Researcher: The target is acyl carrier protein from Alphaproteobacteria: MSYTTLRSFISEEFAPDISPENLSDDLDLIETGIVDSLGVLKLIAFLEGEFDLNITPDELDADLYRTIGLIEAMITSKQMKVAV

The starting minibinder is: HRETIEALERLLSNLERLRREAIRALEGSPPEDYEAIVRGFIKSAVDVALPFYAVAKLYPDSEELQRLVRERLARIEELENEVRRAARELAAQ

Co-folded model of the target and the binder:
């Protein structure tokens, strides 16, 4: 499943010099400094609004938001639980 | 939640110490290392910010906790900006 809006958001908000299609799925957004403390909060708010997710306190762990691949896996997992 | 807040305050106090260490590291390093030093600090700041945000999500009806978390998140952002500013000013020398 393609999450084009996620890539666009990350590019536009945090890495405007990297186009959405060129963001690697395994690029560590936090280790590289692309996403800082305010940035991770904006990302979480975006995920809740864009994908209609309820991100619980247990899911407020930086390791869950390090890469696009991890974020996409979380979205898919949470959407599948709602559909089931 | 009093014990949780006290633990988070200790995390923030440790981040304050890390801020001073980061600035000291910048002062003792060549400019090609500045980006890595700033990134390391930002990673630490993210690790402190998320638990504070979790408190706000757990207690949406507590105006006191909402205010406290907002203030602490603002402080964490300020610490990041202080480290960035220090790196920028040293690079301009």
């Amino acid at each position: 499943m393609s999450y084009t809006t996620l890539r666009s958001f990350i590019s536009e908000e945090f890495a405007p010099d990297i186009s959405p299609e060129n963001l690697s799925d395994d690029l560590d957004l936090i280790e590289t400094g692309i996403v800082d403390s305010l940035g991770v909060l904006k990302l979480i708010a975006f995920l809740e609004g864009e994908f209609d997710l309820n991100i619980t306190p247990d899911e407020l762990d930086a390791d869950l938001y390090r890469t696009i691949g991890l974020i996409e896996a979380m979205i898919t997992s949470k959407q599948m639980k709602v559909a089931v | 939640h009093r014990e949780t807040i006290e633990a988070l305050e200790r995390l923030l106090s440790n981040l304050e110490r890390l801020r001073r260490e980061a600035i000291r590291a910048l002062e003792g390093s060549p400019p090609e290392d500045y980006e890595a030093i700033v990134r390391g600090f930002i990673k630490s700041a993210v690790d402190v910010a998320l638990p504070f945000y979790a408190v706000a999500k757990l207690y949406p009806d507590s105006e006191e906790l909402q205010r406290l978390v907002r203030e602490r998140l603002a402080r964490i952002e300020e610490l990041e900006n202080e480290v960035r500013r220090a790196a920028r000013e040293l690079a301009a020398q």

Modeller: All structures and effects on binding here are predictions, presumably reasonable, and none is measured.

Researcher: What does R39Q/K43R do in the binder's second helix?

Modeller: It ranks about the same, so the start remains the running best. Q39 keeps the arginine's hydrogen bond to the backbone of target T32. R43 trades a salt bridge with target E31 for one with D63, but still puts a positive charge near target R66.

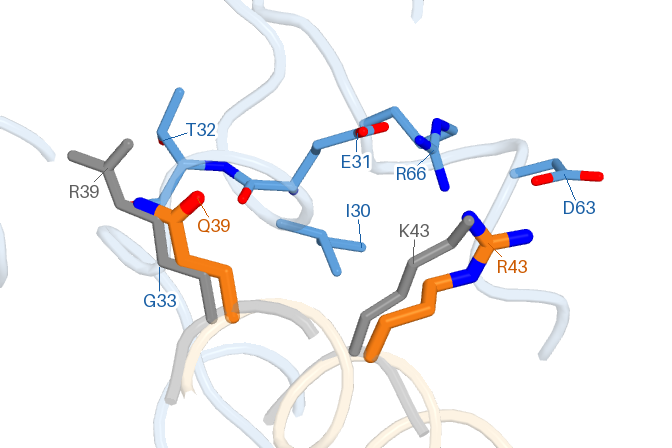
R39Q/K43R is shown with old side chains in gray, new ones in orange, and target residues including E31, T32, D63 and R66 in blue. Here and below, any dashes link polar atoms that lie close in one sampled model; the description keeps to bonds found in a majority of the models.

Researcher: And K43H/I76T, spanning helices 2 and 3?

Modeller: The predicted effect is negative. H43 gains a hydrogen bond to target R66 but gives up the lysine's contacts with I30 and E31. Binder position 76 only grazes target S37 either way. Either mutation could be responsible.

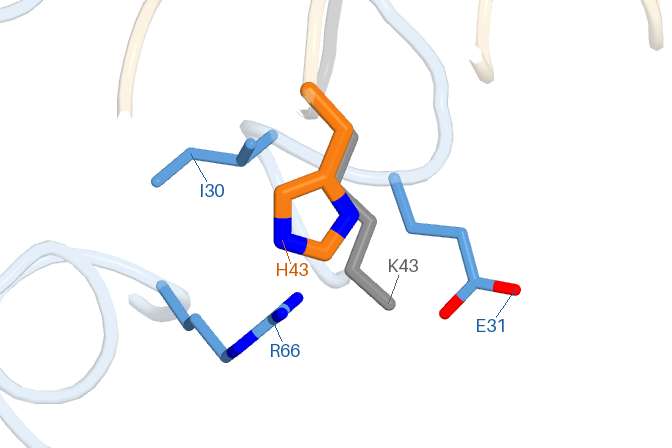
K43H appears beside target I30, E31 and R66.

Researcher: How does R39N/Y53L fare, both in helix 2?

Modeller: It ranks higher and becomes the running best. The shorter N39 still hydrogen-bonds to the backbone of target T32, though it no longer packs there. L53 lies against target L41 and L60 as the tyrosine did, suggesting that this hydrophobic patch needs no aromatic ring. The contacts don't explain the gain, and neither mutation can take sole credit.

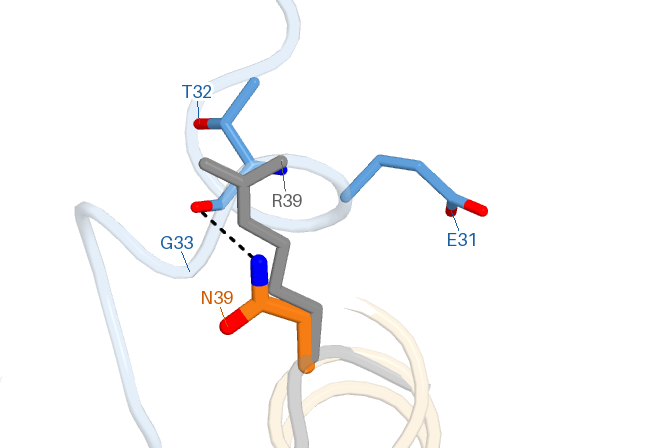
R39N is shown with target E31, T32 and G33.

Researcher: What about E77I alone, in helix 3?

Modeller: The predicted effect is neutral, and it isn't kept. Glutamate and isoleucine both rest against target L38, so charge seems to matter little here. Elsewhere, binder V46 gains a backbone hydrogen bond to target S37, while binder E80 stops packing against target D36.

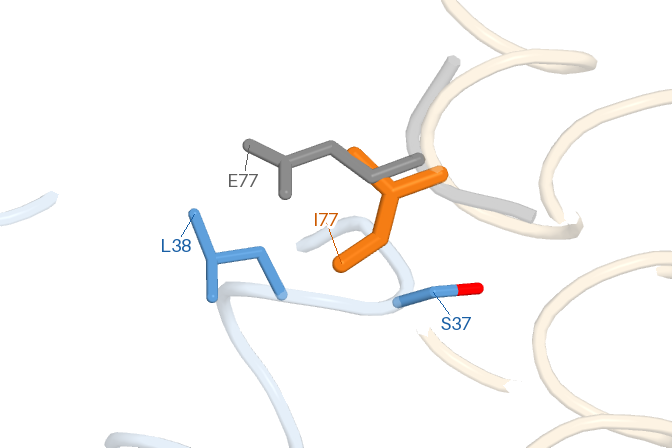
E77I sits near target S37 and L38.

Researcher: What happens with L50W/R84T, in helices 2 and 3?

Modeller: The modelled interaction gets much weaker. W50 keeps the leucine's contacts with target V40, L60, D61 and A62 and adds I44 and Y65, but binder L53 loses touch with target L41. T84 forfeits the arginine's salt bridge to target D36. The bulky ring may disturb neighboring packing, the lost charge pair may matter, or both.

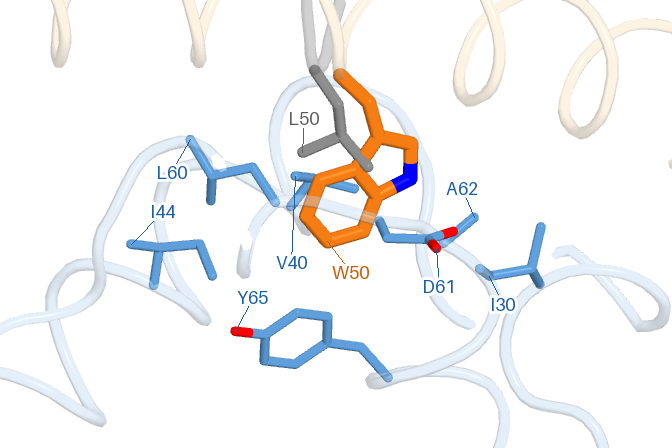
L50W is shown among target residues including V40, I44, L60 and Y65.

Researcher: And A45N/E80K, on the same helices?

Modeller: That ranks far lower, and the binder can no longer be placed reliably on the target. In the running best, A45 just brushes target S37, while E80 hydrogen-bonds to that serine's side chain and backbone. Lysine might seem a match for nearby target D36, but it cannot accept hydrogen bonds as glutamate does. That is a possible cause, as is crowding by N45.

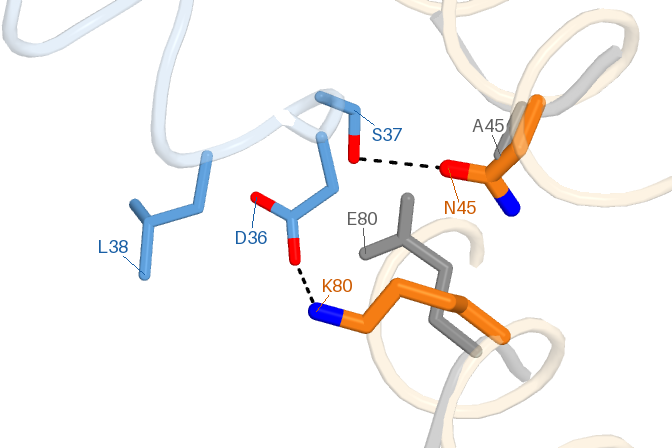
A45N/E80K appears with target D36, S37 and L38.

Researcher: The next round pairs A54Q in helix 2 with E77F. How does it compare?

Modeller: The pair is expected to hurt. Q54 keeps the alanine's contact with target P57 and adds a hydrogen bond to its backbone, while F77 touches target S37 as well as L38. These added contacts don't account for the decline.

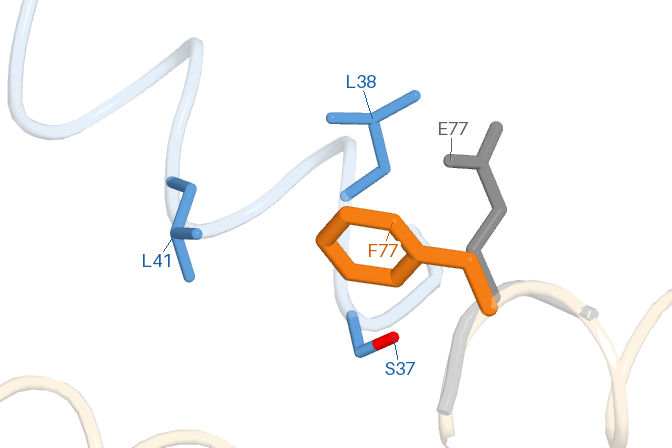
E77F is shown beside target S37, L38 and L41.

Researcher: What about histidines in helices 2 and 3, V46H/E80H?

Modeller: They are computed to be very unfavorable, with no dependable binding geometry. V46 normally nestles against target I30, D36 and V40, where a larger, polar ring may fit poorly. E80H also removes the glutamate that bonds to target S37, so the causes can't be separated.

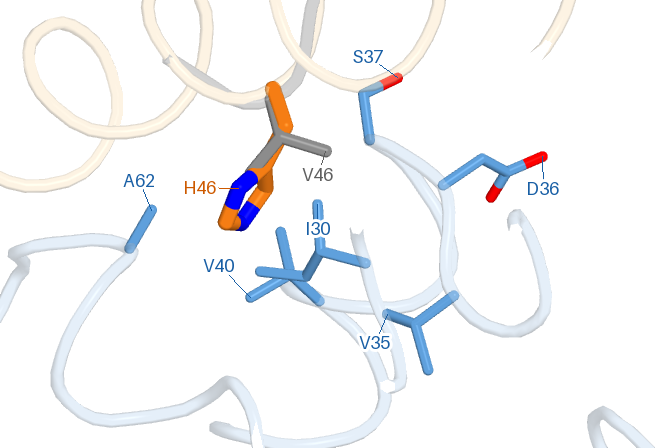
V46H is overlaid on the earlier design's pose, near target I30, D36 and V40.

Researcher: And V46M by itself?

Modeller: It ranks lower. Methionine keeps the valine's partners and reaches target V35, S37 and A62 too. Meanwhile binder K43 picks up target A62, and binder E80 loses its packing against target D36. The site seems to prefer a compact side chain, perhaps because a longer one shifts its neighbors.

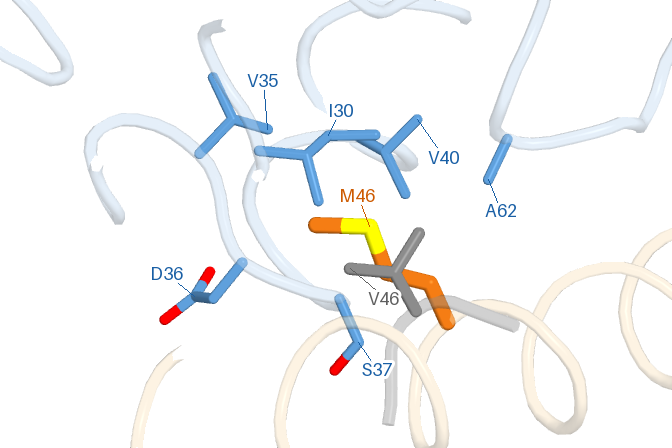
V46M is shown among target I30, V35, D36, S37, V40 and A62.

Researcher: What does L8I/K43A do, in helices 1 and 2?

Modeller: The modelled interaction gets stronger, and both mutations join the running best. Binder position 8 has no lasting target contact before or after. In the previous running best, K43 leans on target I30 and sits near R66 without its original salt bridge, whereas A43 only skims I30. Relief of charge repulsion is plausible, but K43H also removed that charge in a pair that ranked lower, and L8I may contribute.

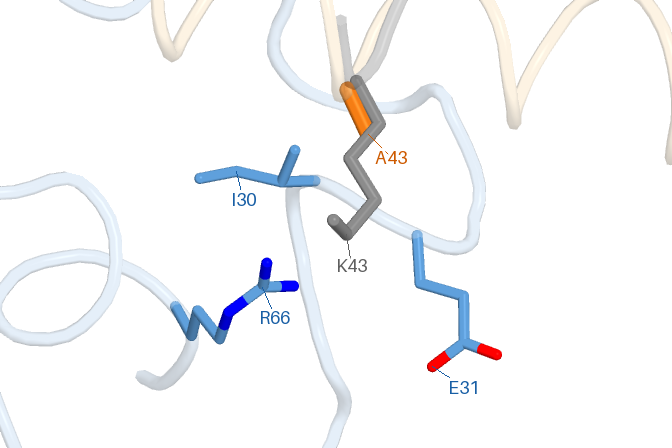
K43A appears with target I30, E31 and R66.

Researcher: How about R19H/A74R, in helices 1 and 3?

Modeller: The ranking is essentially unchanged, so neither is carried forward. Neither position engages the target steadily with its old or new side chain, which fits that result.

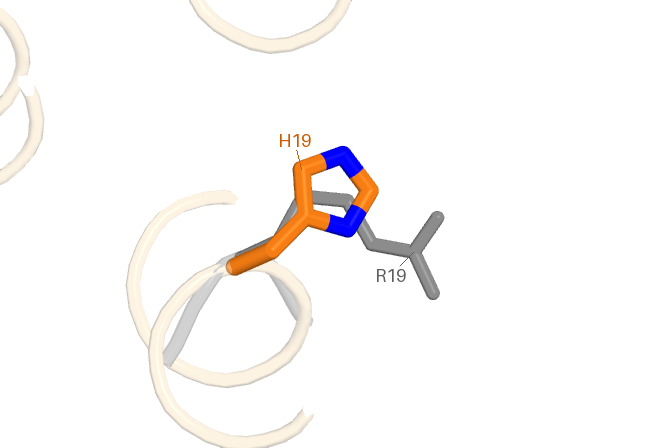
R19H is shown with no target residue close enough to draw.

Researcher: And L58V, in helix 2?

Modeller: It is expected to make little difference, and L58 stays. The smaller valine still meets target P57, so either hydrophobic side chain appears adequate. Binder N39 also gains packing against target E31, without evident benefit.

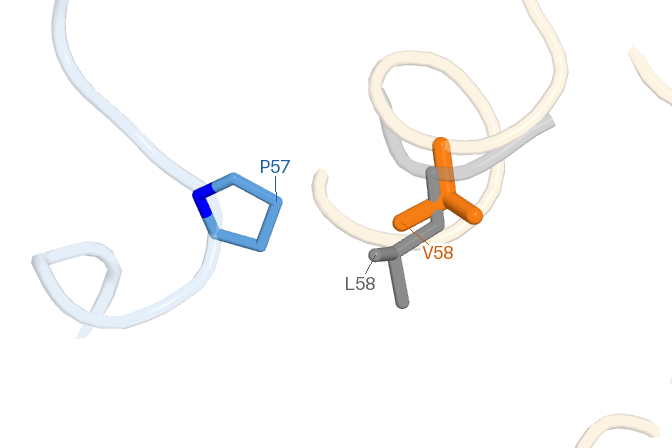
L58V sits beside target P57.

Researcher: What follows from K57L/E80I, in helices 2 and 3?

Modeller: The predicted effect is strongly negative, leaving the binder's placement uncertain. In the running best, K57 forms a salt bridge with target E48, hydrogen-bonds to the backbone of I55 and lies along P57 and L60. Leucine could mimic only the packing, and isoleucine cannot supply E80's hydrogen bonds to target S37. Losing either polar anchor could explain the drop.

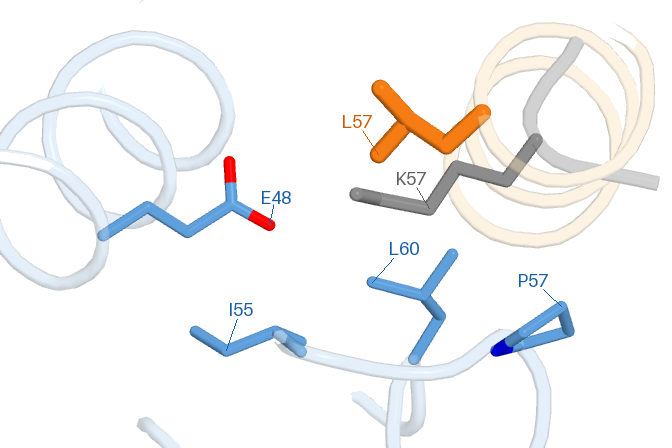
K57L is overlaid on the earlier design's pose, with target E48, I55, P57 and L60.

Researcher: What about L50V/L58R, both in helix 2?

Modeller: That is computed to be unfavorable. V50 retains target L60 and A62 but no longer reaches V40 or D61. R58 keeps target P57 and adds a salt bridge to D58. Binder A54 and K57 gain some packing, while E80 loses its packing against target S37. Valine may underfill the leucine's site, though this round doesn't isolate it.

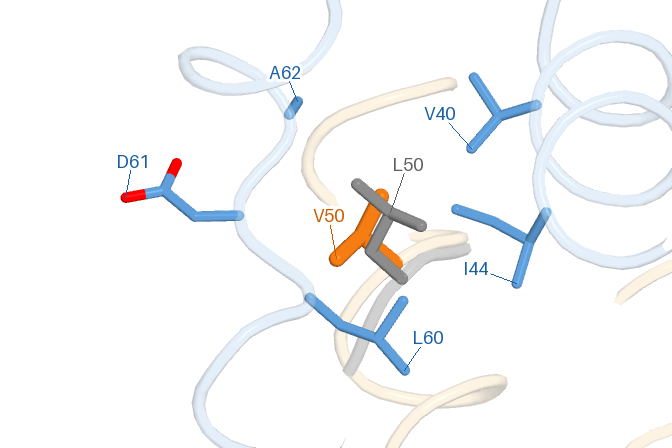
L50V is shown with target V40, I44, L60, D61 and A62.

Researcher: And N39D/V46H, on that same helix?

Modeller: It ranks far lower, and no trustworthy arrangement of the complex emerges. N39 hydrogen-bonds to the backbone of target E31 and T32. Aspartate lacks its amide donor and would bring negative charge near E31. Histidine may again suit the valine's site poorly, but V46H never appears alone.

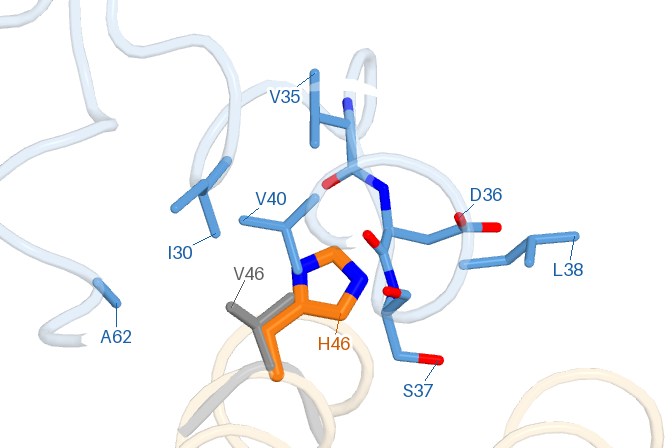
V46H is laid onto the earlier design's pose, among target residues including I30, D36, S37 and V40.

Researcher: What does P51A do, within helix 2?

Modeller: It is expected to help, and it enters the running best. Neither residue makes steady contact with the target, but binder A49 now packs against target S37, and binder N39 against target E31. Proline interrupts a helix's backbone hydrogen bonding, so alanine may let this interface helix settle into a better shape.

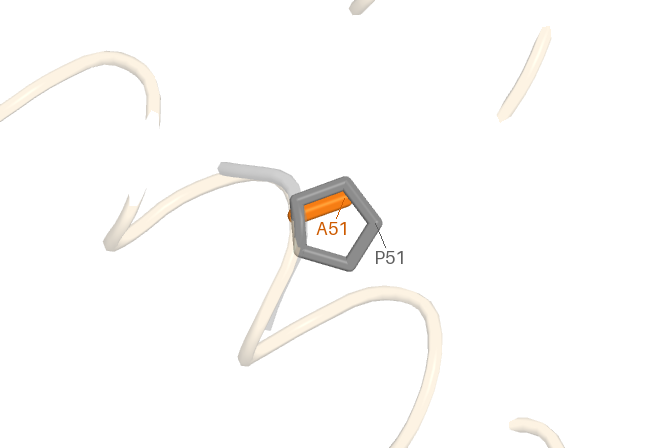
P51A is shown with no target residue near enough to draw.

Researcher: Which design ranks highest overall?

Modeller: The one carrying L8I/R39N/K43A/P51A/Y53L, which ranks far above the start and has a confidently predicted interface: HRETIEAIERLLSNLERLRREAIRALEGSPPEDYEAIVNGFIASAVDVALAFLAVAKLYPDSEELQRLVRERLARIEELENEVRRAARELAAQ

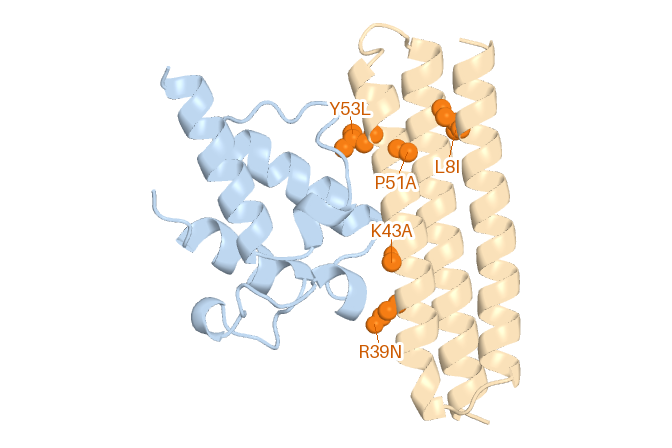
The whole final complex shows the target in pale blue, the binder in pale orange, and side chains that differ from the start as orange spheres.

Researcher: So what does this target want from a binder?

Modeller: The predictions favor a hydrophobic face of moderately sized side chains on helix 2. Compact V46 meets target I30 and V40, L50 spans target V40 and L60 to A62, and L53 covers target L41, I44 and L60. Binder A54 and L58 rest on target P57, with binder I42 against target D36 and, from helix 3, L73 against target L41.

Around that face, they favor specific polar partners: N39 for the target backbone at E31 and T32, K57 for target E48 and I55, E80 for target S37, and R84 for target D36. Support for these comes from contacts and paired mutations, so their individual weights are uncertain. The best design also has a small, neutral residue at 43, near target R66.

The predictions argue against proline at binder position 51 and methionine at 46. Less directly, they disfavor histidine at 46, a much larger or a smaller residue at 50, and replacing K57, E80 or R84. Extra contacts alone are a poor guide, since several variants touch more of the target yet rank lower.